Target, an HPt domain-containing protein from Desulfovibrionales: MTDPADTRPPINEAWLTRMRSTKPEFLAKLFEVFLEDEPRRITALGDAVCRADLEMVRYLAHSIKGAAATLGMERLCDASRELEHAAKDGQAEALAVQYTQVLGEMEAVFEVMRG

Starting design, a 94-residue minibinder: EERVRLLKELLEAVKELLEEALESRDEGPEDADDVELLRRIKETISDFLDGDEEDAPYFDLRYVVTILEFFSDSLPDPEQEPFRKARERLKEFI

The site is a mostly helical face of the target, where hydrophobic residues such as Phe26, Leu30 and Val33 lie among charged ones, including Arg18, Lys23, Glu36 and Asp37. The binder meets it mainly with its second and third helices and the loop between them. Every structure and every effect on binding described here is computed, and none is measured. Each mutant is compared with the incumbent, the best design up to that point.

## Mutant 1: F59L

The binder's loop residue Phe59 has no stable contact with the target. What does F59L do?

Prediction: Affinity is about the same, and the starting design remains the incumbent. Leu59 finds no lasting partner either. Binder Asp33 and Tyr58 gain packing on target Trp15 and Ser63, respectively, to no evident benefit.

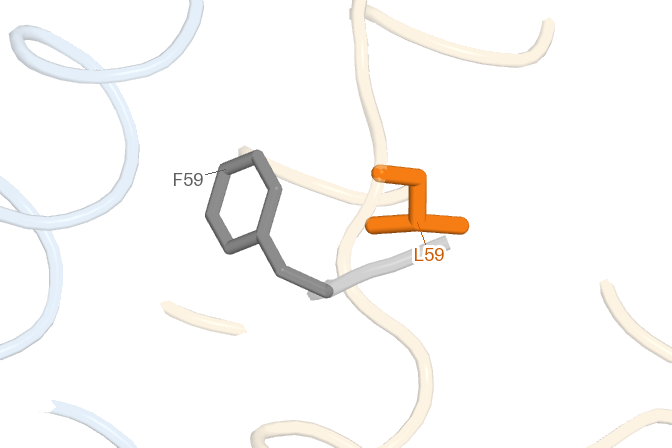
F59L, with the old binder overlaid on the new pose: the old side chain is gray and the new one orange, while target residues, blue in these close-ups, are too distant to appear. Here and below, any dashes link polar atoms that lie close in one sampled model; the description keeps to bonds found in a majority of the models.

## Mutant 2: A56F

In the same binder loop, Ala56 grazes target Tyr59. How does the much bulkier A56F fare?

Prediction: Affinity hardly moves, and the substitution is dropped. Phe56 also only brushes Tyr59, so the ring seems to bury little extra surface.

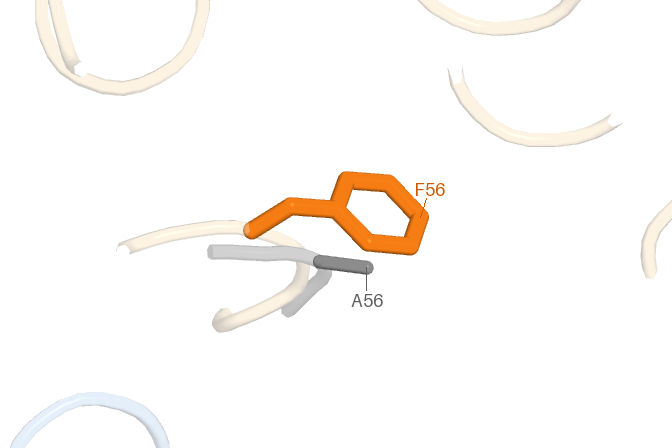
A56F, with the old binder overlaid on the new pose and no target residue near enough to draw.

## Mutant 3: R40D

Arg40, in the binder's second helix, lightly touches target Trp15 and the stretch from Ala69 to Gly72. What follows the charge reversal R40D?

Prediction: Affinity is lower, so Arg40 stays. The mutant cannot be placed reliably on the target. A short, negative side chain may be a poor match for this uncharged patch.

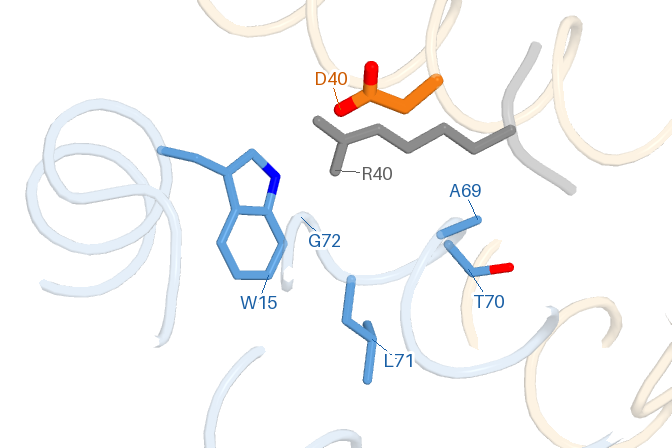
R40D beside target Trp15, Ala69, Thr70, Leu71 and Gly72.

## Mutant 4: R62Y

Arg62, in the binder's third helix, packs against target Val33 and Asp37 and forms salt bridges with Glu36 and Asp37, though it also lies near the target's like-charged Arg40. What is the effect of R62Y?

Prediction: Affinity is much lower, and the mutant is discarded. No trustworthy pose emerges. Tyrosine cannot form salt bridges, and the acidic patch probably needs its positive partner.

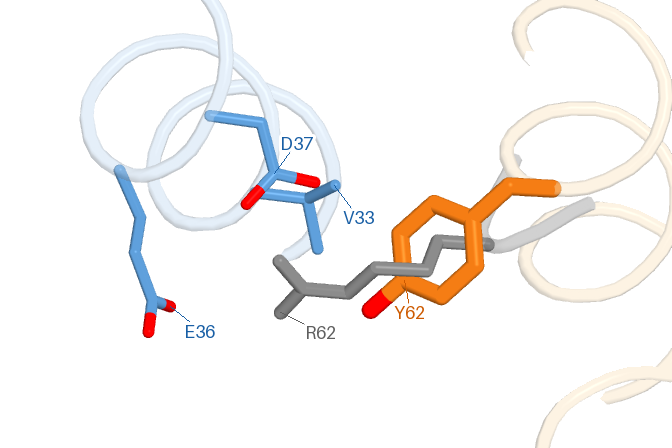
R62Y with target Val33, Glu36 and Asp37.

## Mutant 5: F59L and F70Q

Binder Phe59 has no steady partner, while Phe70, in the third helix, rests on target Phe26. What happens when F59L is combined with F70Q?

Prediction: The pair leaves affinity essentially unchanged and is not kept. Leu59 stays unengaged, and Gln70 still packs on Phe26, suggesting that this contact does not require a ring. Binder Leu37 and Tyr58 gain packing on target Trp15 and Ser63, while binder Tyr63 loses its hydrogen bond to target Glu38.

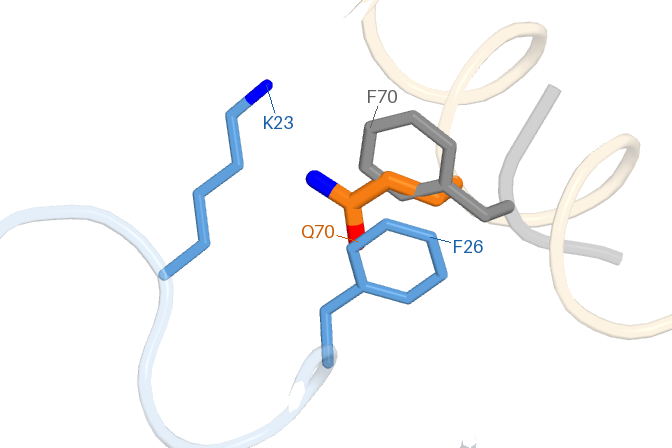
F70Q near target Lys23 and Phe26.

## Mutant 6: L37E and Y58A

Leu37, in the binder's second helix, packs on target Phe26, and the loop's Tyr58 skims target Tyr59. How do L37E and Y58A act together?

Prediction: Affinity is similar, and the incumbent stands. The pose shifts: Glu37 packs against and hydrogen-bonds to target Trp15, and Ala58 grazes target Gly66. Binder Phe71 settles on target Met19, Lys23 and Phe26, but binder Asp55 loses its salt bridge to target Arg58. Gains and losses may cancel.

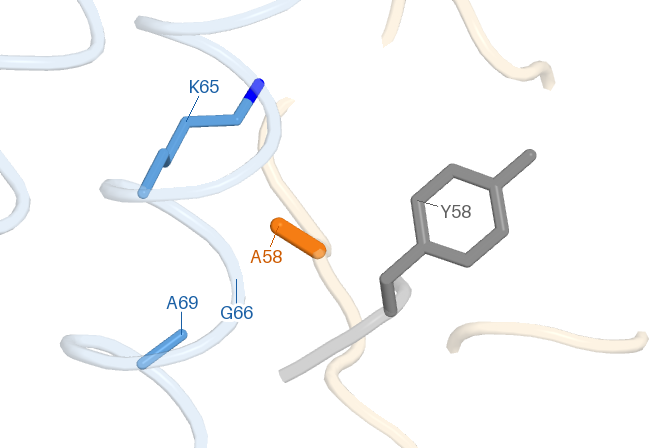
Y58A near target Lys65, Gly66 and Ala69, with the old binder overlaid on the new pose.

## Mutant 7: R62F and Y63R

Binder Arg62 pairs with target Glu36 and Asp37. Its neighbor Tyr63 packs among target Val33, Phe34, Ala67 and Leu71 and hydrogen-bonds to Glu38. What comes of R62F with Y63R?

Prediction: Affinity is far lower, and both substitutions are rejected. The pose is too uncertain to read contacts from. The pair plausibly removes the salt bridges while putting a charge into a hydrophobic pocket, although the share due to Y63R is unknown.

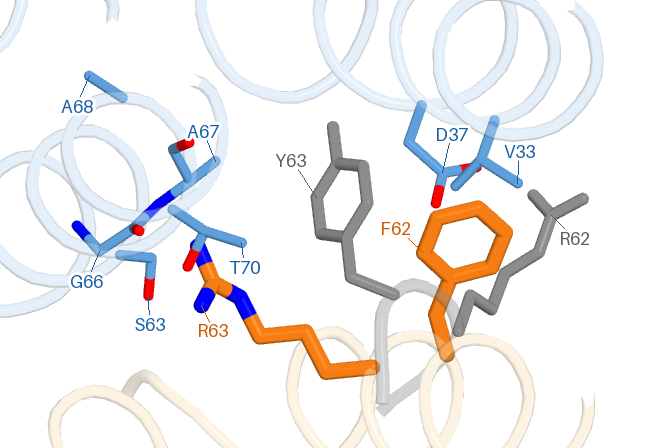
R62F and Y63R, overlaid on the earlier design's pose, near target Val33, Asp37, Ser63, Ala67 and Thr70.

## Mutant 8: Y58E

Binder Tyr58 makes only glancing contact with target Tyr59. Does Y58E change anything?

Prediction: There is no appreciable change in affinity, so Tyr58 remains. Glu58 brushes target Arg41 and Tyr59, and the salt bridge from binder Asp55 to target Arg58 disappears. Neither Tyr58 nor that bridge seems essential.

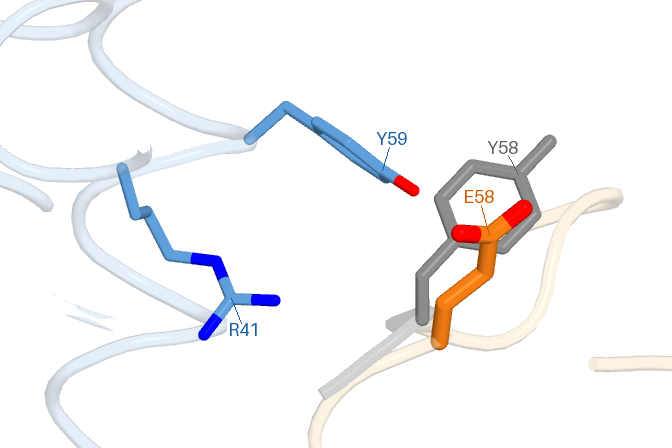
Y58E with target Arg41 and Tyr59.

## Mutant 9: F59G

The binder's Phe59 lacks a stable target contact. What if F59G removes its side chain altogether?

Prediction: Affinity is higher, and this mutant becomes the incumbent. Gly59 just touches target Arg41, too little to explain the gain. Since leucine made no difference, glycine's small size or backbone freedom may let the loop settle against the target.

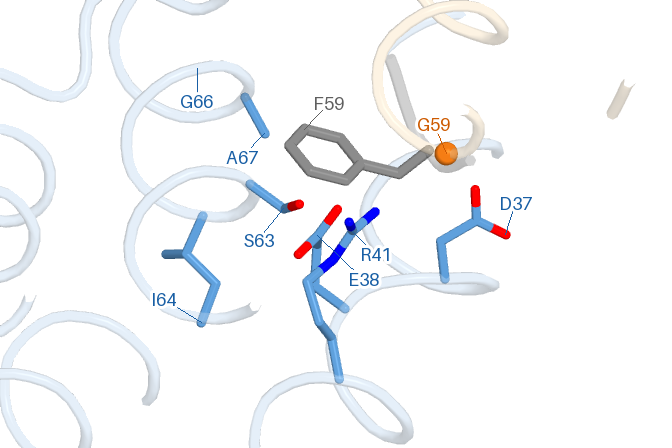
F59G among target residues including Asp37, Glu38, Arg41 and Ser63.

## Mutant 10: E53Y and F70H

In the incumbent, loop residue Glu53 has no regular partner, and Phe70 packs on target Lys23 and Phe26. What do E53Y and F70H do?

Prediction: Together they give higher affinity, and both are carried forward. Tyr53 lies against target Tyr59 and His62, while His70 keeps the contacts with Lys23 and Phe26. Binder Asp47 and Ile67 gain packing on target His62 and Leu30, and binder Asp33 stops packing on target Arg18. This mutant alone cannot apportion the credit.

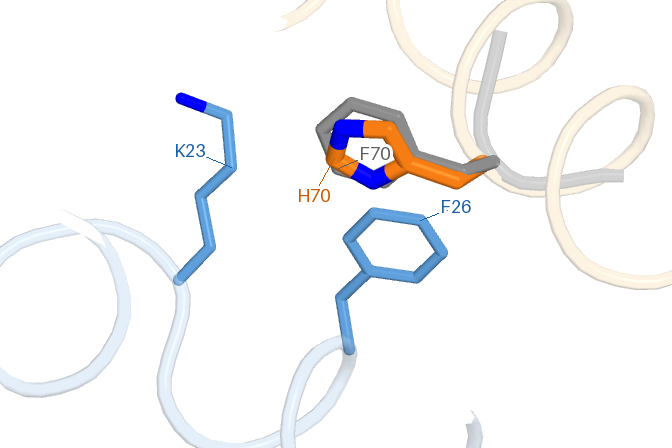
F70H with target Lys23 and Phe26.

## Mutant 11: H70F

Binder His70 sits against target Lys23 and Phe26. What happens if H70F restores phenylalanine while Tyr53 stays?

Prediction: Affinity is much lower, so His70 is retained. Phe70 packs on Phe26 but not Lys23, and binder Asp33 regains its packing on target Arg18. Histidine therefore matters in this design, perhaps because a compact polar ring suits the boundary between a charged residue and an aromatic one.

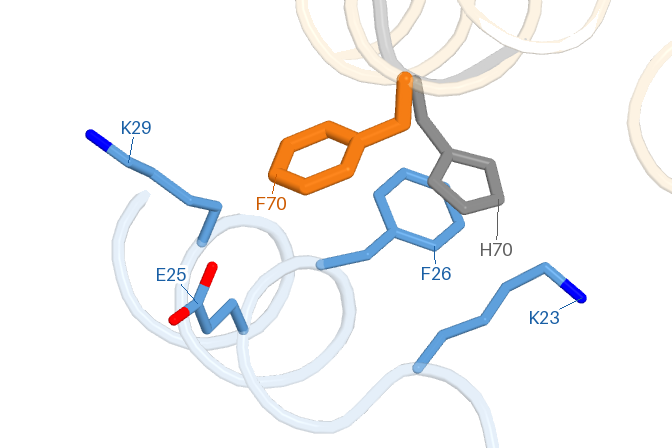
H70F near target Lys23, Glu25, Phe26 and Lys29.

## Mutant 12: H70Y

What does H70Y do at the same binder position, where histidine meets target Lys23 and Phe26?

Prediction: Tyrosine gives lower affinity and is not adopted. It keeps both partners, so those contacts do not explain the drop. Binder Tyr53 gains a hydrogen bond to target Glu84, and binder Pro57 loses its packing on target Tyr59. Size may count alongside polarity, though glutamine's neutral showing in an earlier pair suggests that being small and polar is not enough.

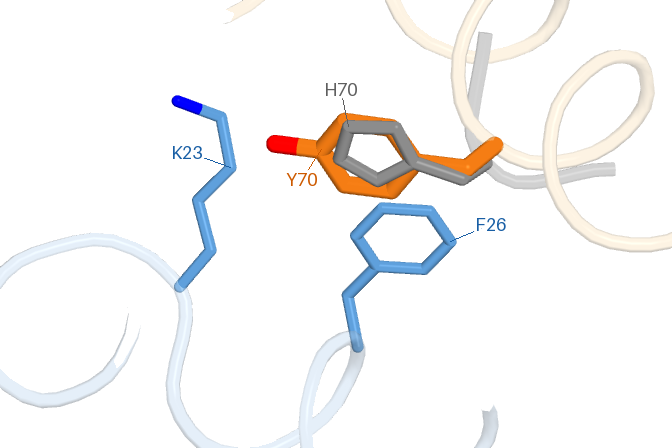
H70Y beside target Lys23 and Phe26.

## Mutant 13: R40N

Binder Arg40 now packs on target Ala69 and Thr70. How does the shorter, neutral side chain of R40N compare?

Prediction: Affinity holds about level, and the incumbent is unchanged. Asn40 packs on Thr70 and hydrogen-bonds to it. Binder Asp47 gains a hydrogen bond to target His62, while binder Ile67 loses its packing on target Leu30. Positive charge appears dispensable at position 40 if a neutral polar group engages Thr70.

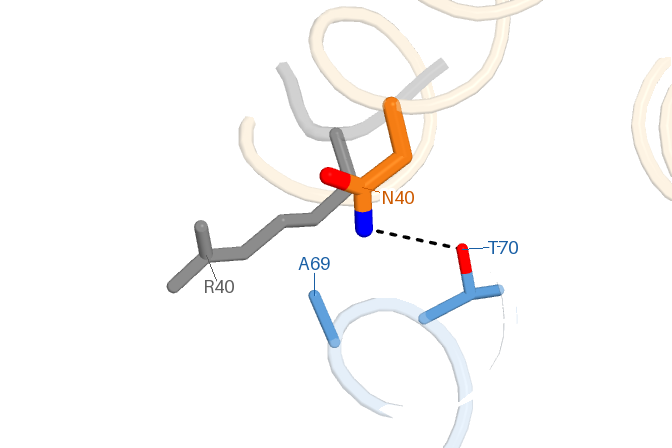
R40N with target Ala69 and Thr70.

## Mutant 14: D60S

Asp60, in the binder's loop, lightly contacts target Arg41 and Ser63. What is the result of D60S?

Prediction: Higher affinity makes this the new incumbent. Ser60 only grazes target Ser63, Gly66 and Ala67. Elsewhere, binder Arg40 hydrogen-bonds to the backbone of target Thr70, binder Thr44 packs on target Gly66, and binder Tyr53 hydrogen-bonds to target His62. A small, uncharged residue may let the surfaces close more snugly.

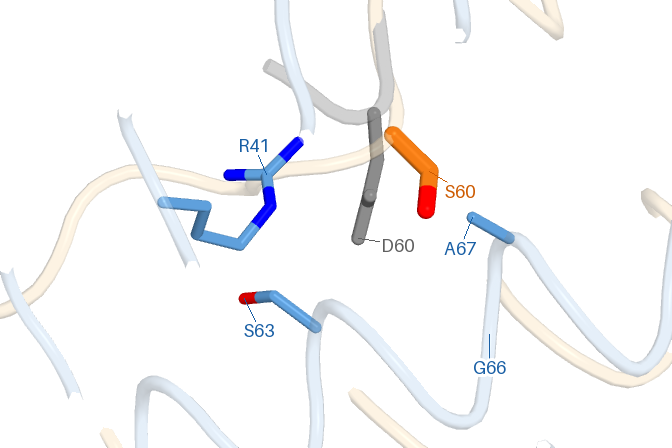
D60S near target Arg41, Ser63, Gly66 and Ala67.

## Mutant 15: R40G

Binder Arg40 packs on target Thr70 and hydrogen-bonds to its backbone. What does R40G do?

Prediction: Affinity is far lower, and arginine stays. Gly40 has no lasting contact, binder Thr44 leaves target Gly66, and binder Tyr53 loses its packing on target Arg58 and its hydrogen bond to His62. Glycine cannot reach Thr70 as arginine and asparagine do, and it may also destabilize the helix.

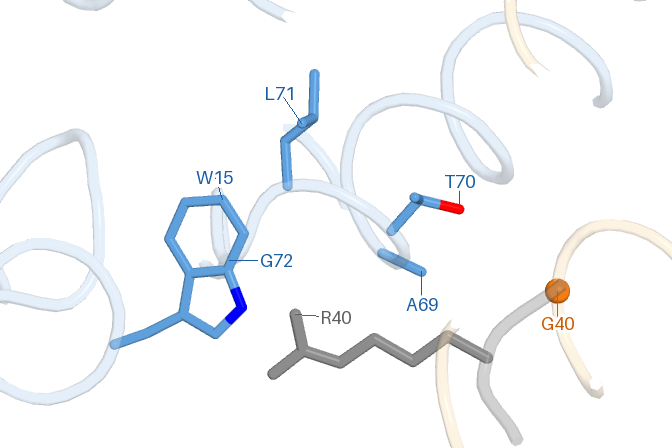
R40G beside target Trp15, Ala69, Thr70, Leu71 and Gly72.

## Mutant 16: R89E

Arg89, in the binder's fourth helix, has no steady contact with the target. Does the charge reversal R89E matter?

Prediction: Affinity is effectively unchanged, and the substitution is set aside. Glu89 is equally unengaged, probably too distant for its charge to count.

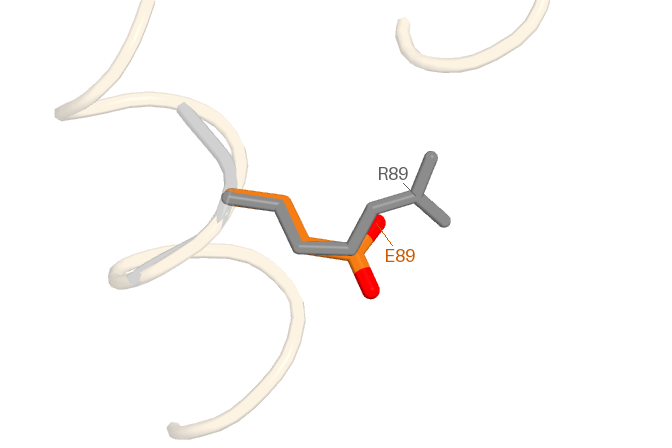
R89E, with no target residue close enough to show.

## Mutant 17: A56D

In the incumbent, binder Ala56 packs on target Tyr59. What follows A56D?

Prediction: The mutant has lower affinity, so Ala56 is kept. Asp56 still packs on Tyr59, but the hydrogen bonds from binder Arg40 and Tyr53 to target Thr70 and His62 vanish, as does binder Thr44's packing on target Gly66. Phenylalanine was tolerated earlier, so charge is a likelier cause than bulk.

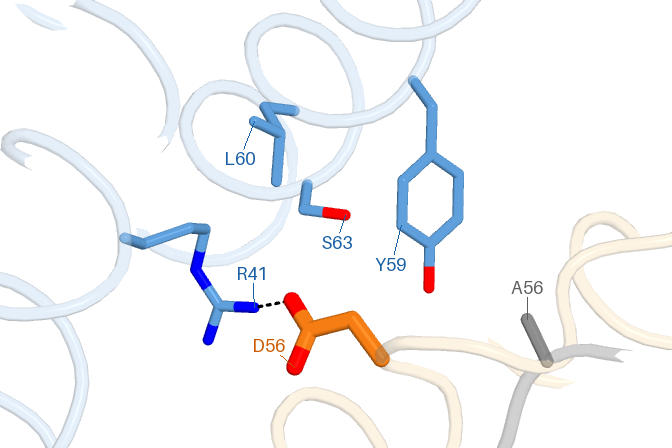
A56D near target Arg41, Tyr59, Leu60 and Ser63, with the old binder overlaid on the new pose.

## Mutant 18: V64F

Val64, in the binder's third helix, makes no consistent target contact. What does the larger ring of V64F bring?

Prediction: Affinity is about the same, and Val64 stays. Phe64 finds no partner either. Binder Asp55 gains a salt bridge to target Arg58, perhaps offsetting the packing that binder Thr44, Tyr53 and Ala56 lose on target Gly66, Arg58 and Tyr59, respectively.

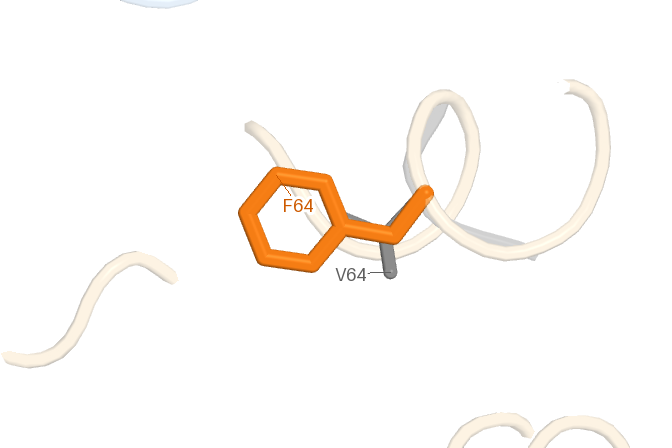
V64F, with no target residue within drawing distance.

## Mutant 19: E23S

Glu23, in the binder's first helix, has no stable partner on the target. What is the effect of E23S?

Prediction: Affinity barely changes, and the incumbent stands. Ser23 also makes no steady contact, consistent with a position outside the interface.

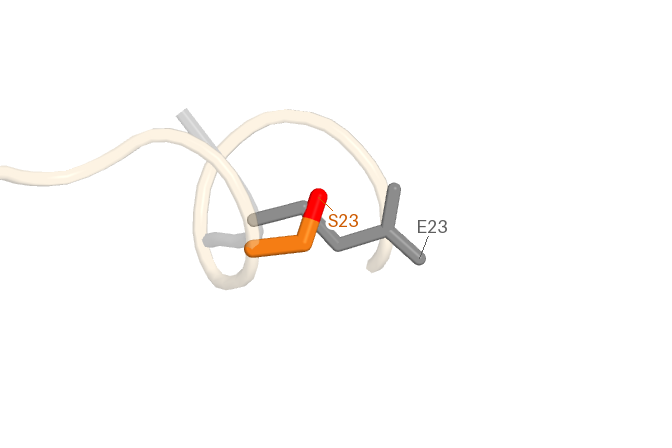
E23S, with no target residue near enough to appear.

## What the target wants

The best design is mutant 14, which carries E53Y, F59G, D60S and F70H. Its predicted affinity is much higher than the starting design's, and its interface is modelled with confidence.

Final sequence: EERVRLLKELLEAVKELLEEALESRDEGPEDADDVELLRRIKETISDFLDGDYEDAPYGSLRYVVTILEHFSDSLPDPEQEPFRKARERLKEFI

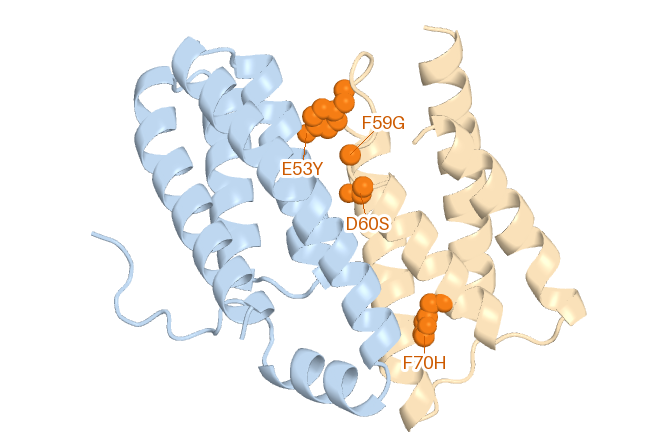
The final complex, with the target pale blue, the binder pale orange and the side chains that differ from the start shown as orange spheres.

On the binder's third helix, the predictions favor arginine at 62, paired with target Glu36 and Asp37, and histidine at 70, against target Lys23 and Phe26. Between them, binder Tyr63 fills the pocket of target Val33, Phe34, Ala67 and Leu71, while binder Thr66 and Ile67 cover target Phe26 and Leu30. None of those last three binder residues was changed on its own.

On the second helix, position 40 appears to need a side chain that can hydrogen-bond to target Thr70, such as arginine or asparagine. Binder Asp33, Asp34 and Asp47, though untested, form modelled salt bridges with target Arg18, Lys23 and Lys65.

In the loop, the predictions favor glycine at 59, whose backbone hydrogen-bonds to target Arg41 in the final model, a small neutral serine at 60, and an uncharged residue at 56. Binder Tyr53 lies across target Arg58, Tyr59 and His62, although it is not shown to help without His70.

The choices to avoid, by these predictions, are an aromatic ring in place of the binder's Arg62, phenylalanine or tyrosine in place of His70, glycine at 40, and aspartate at 40, 56 or 60.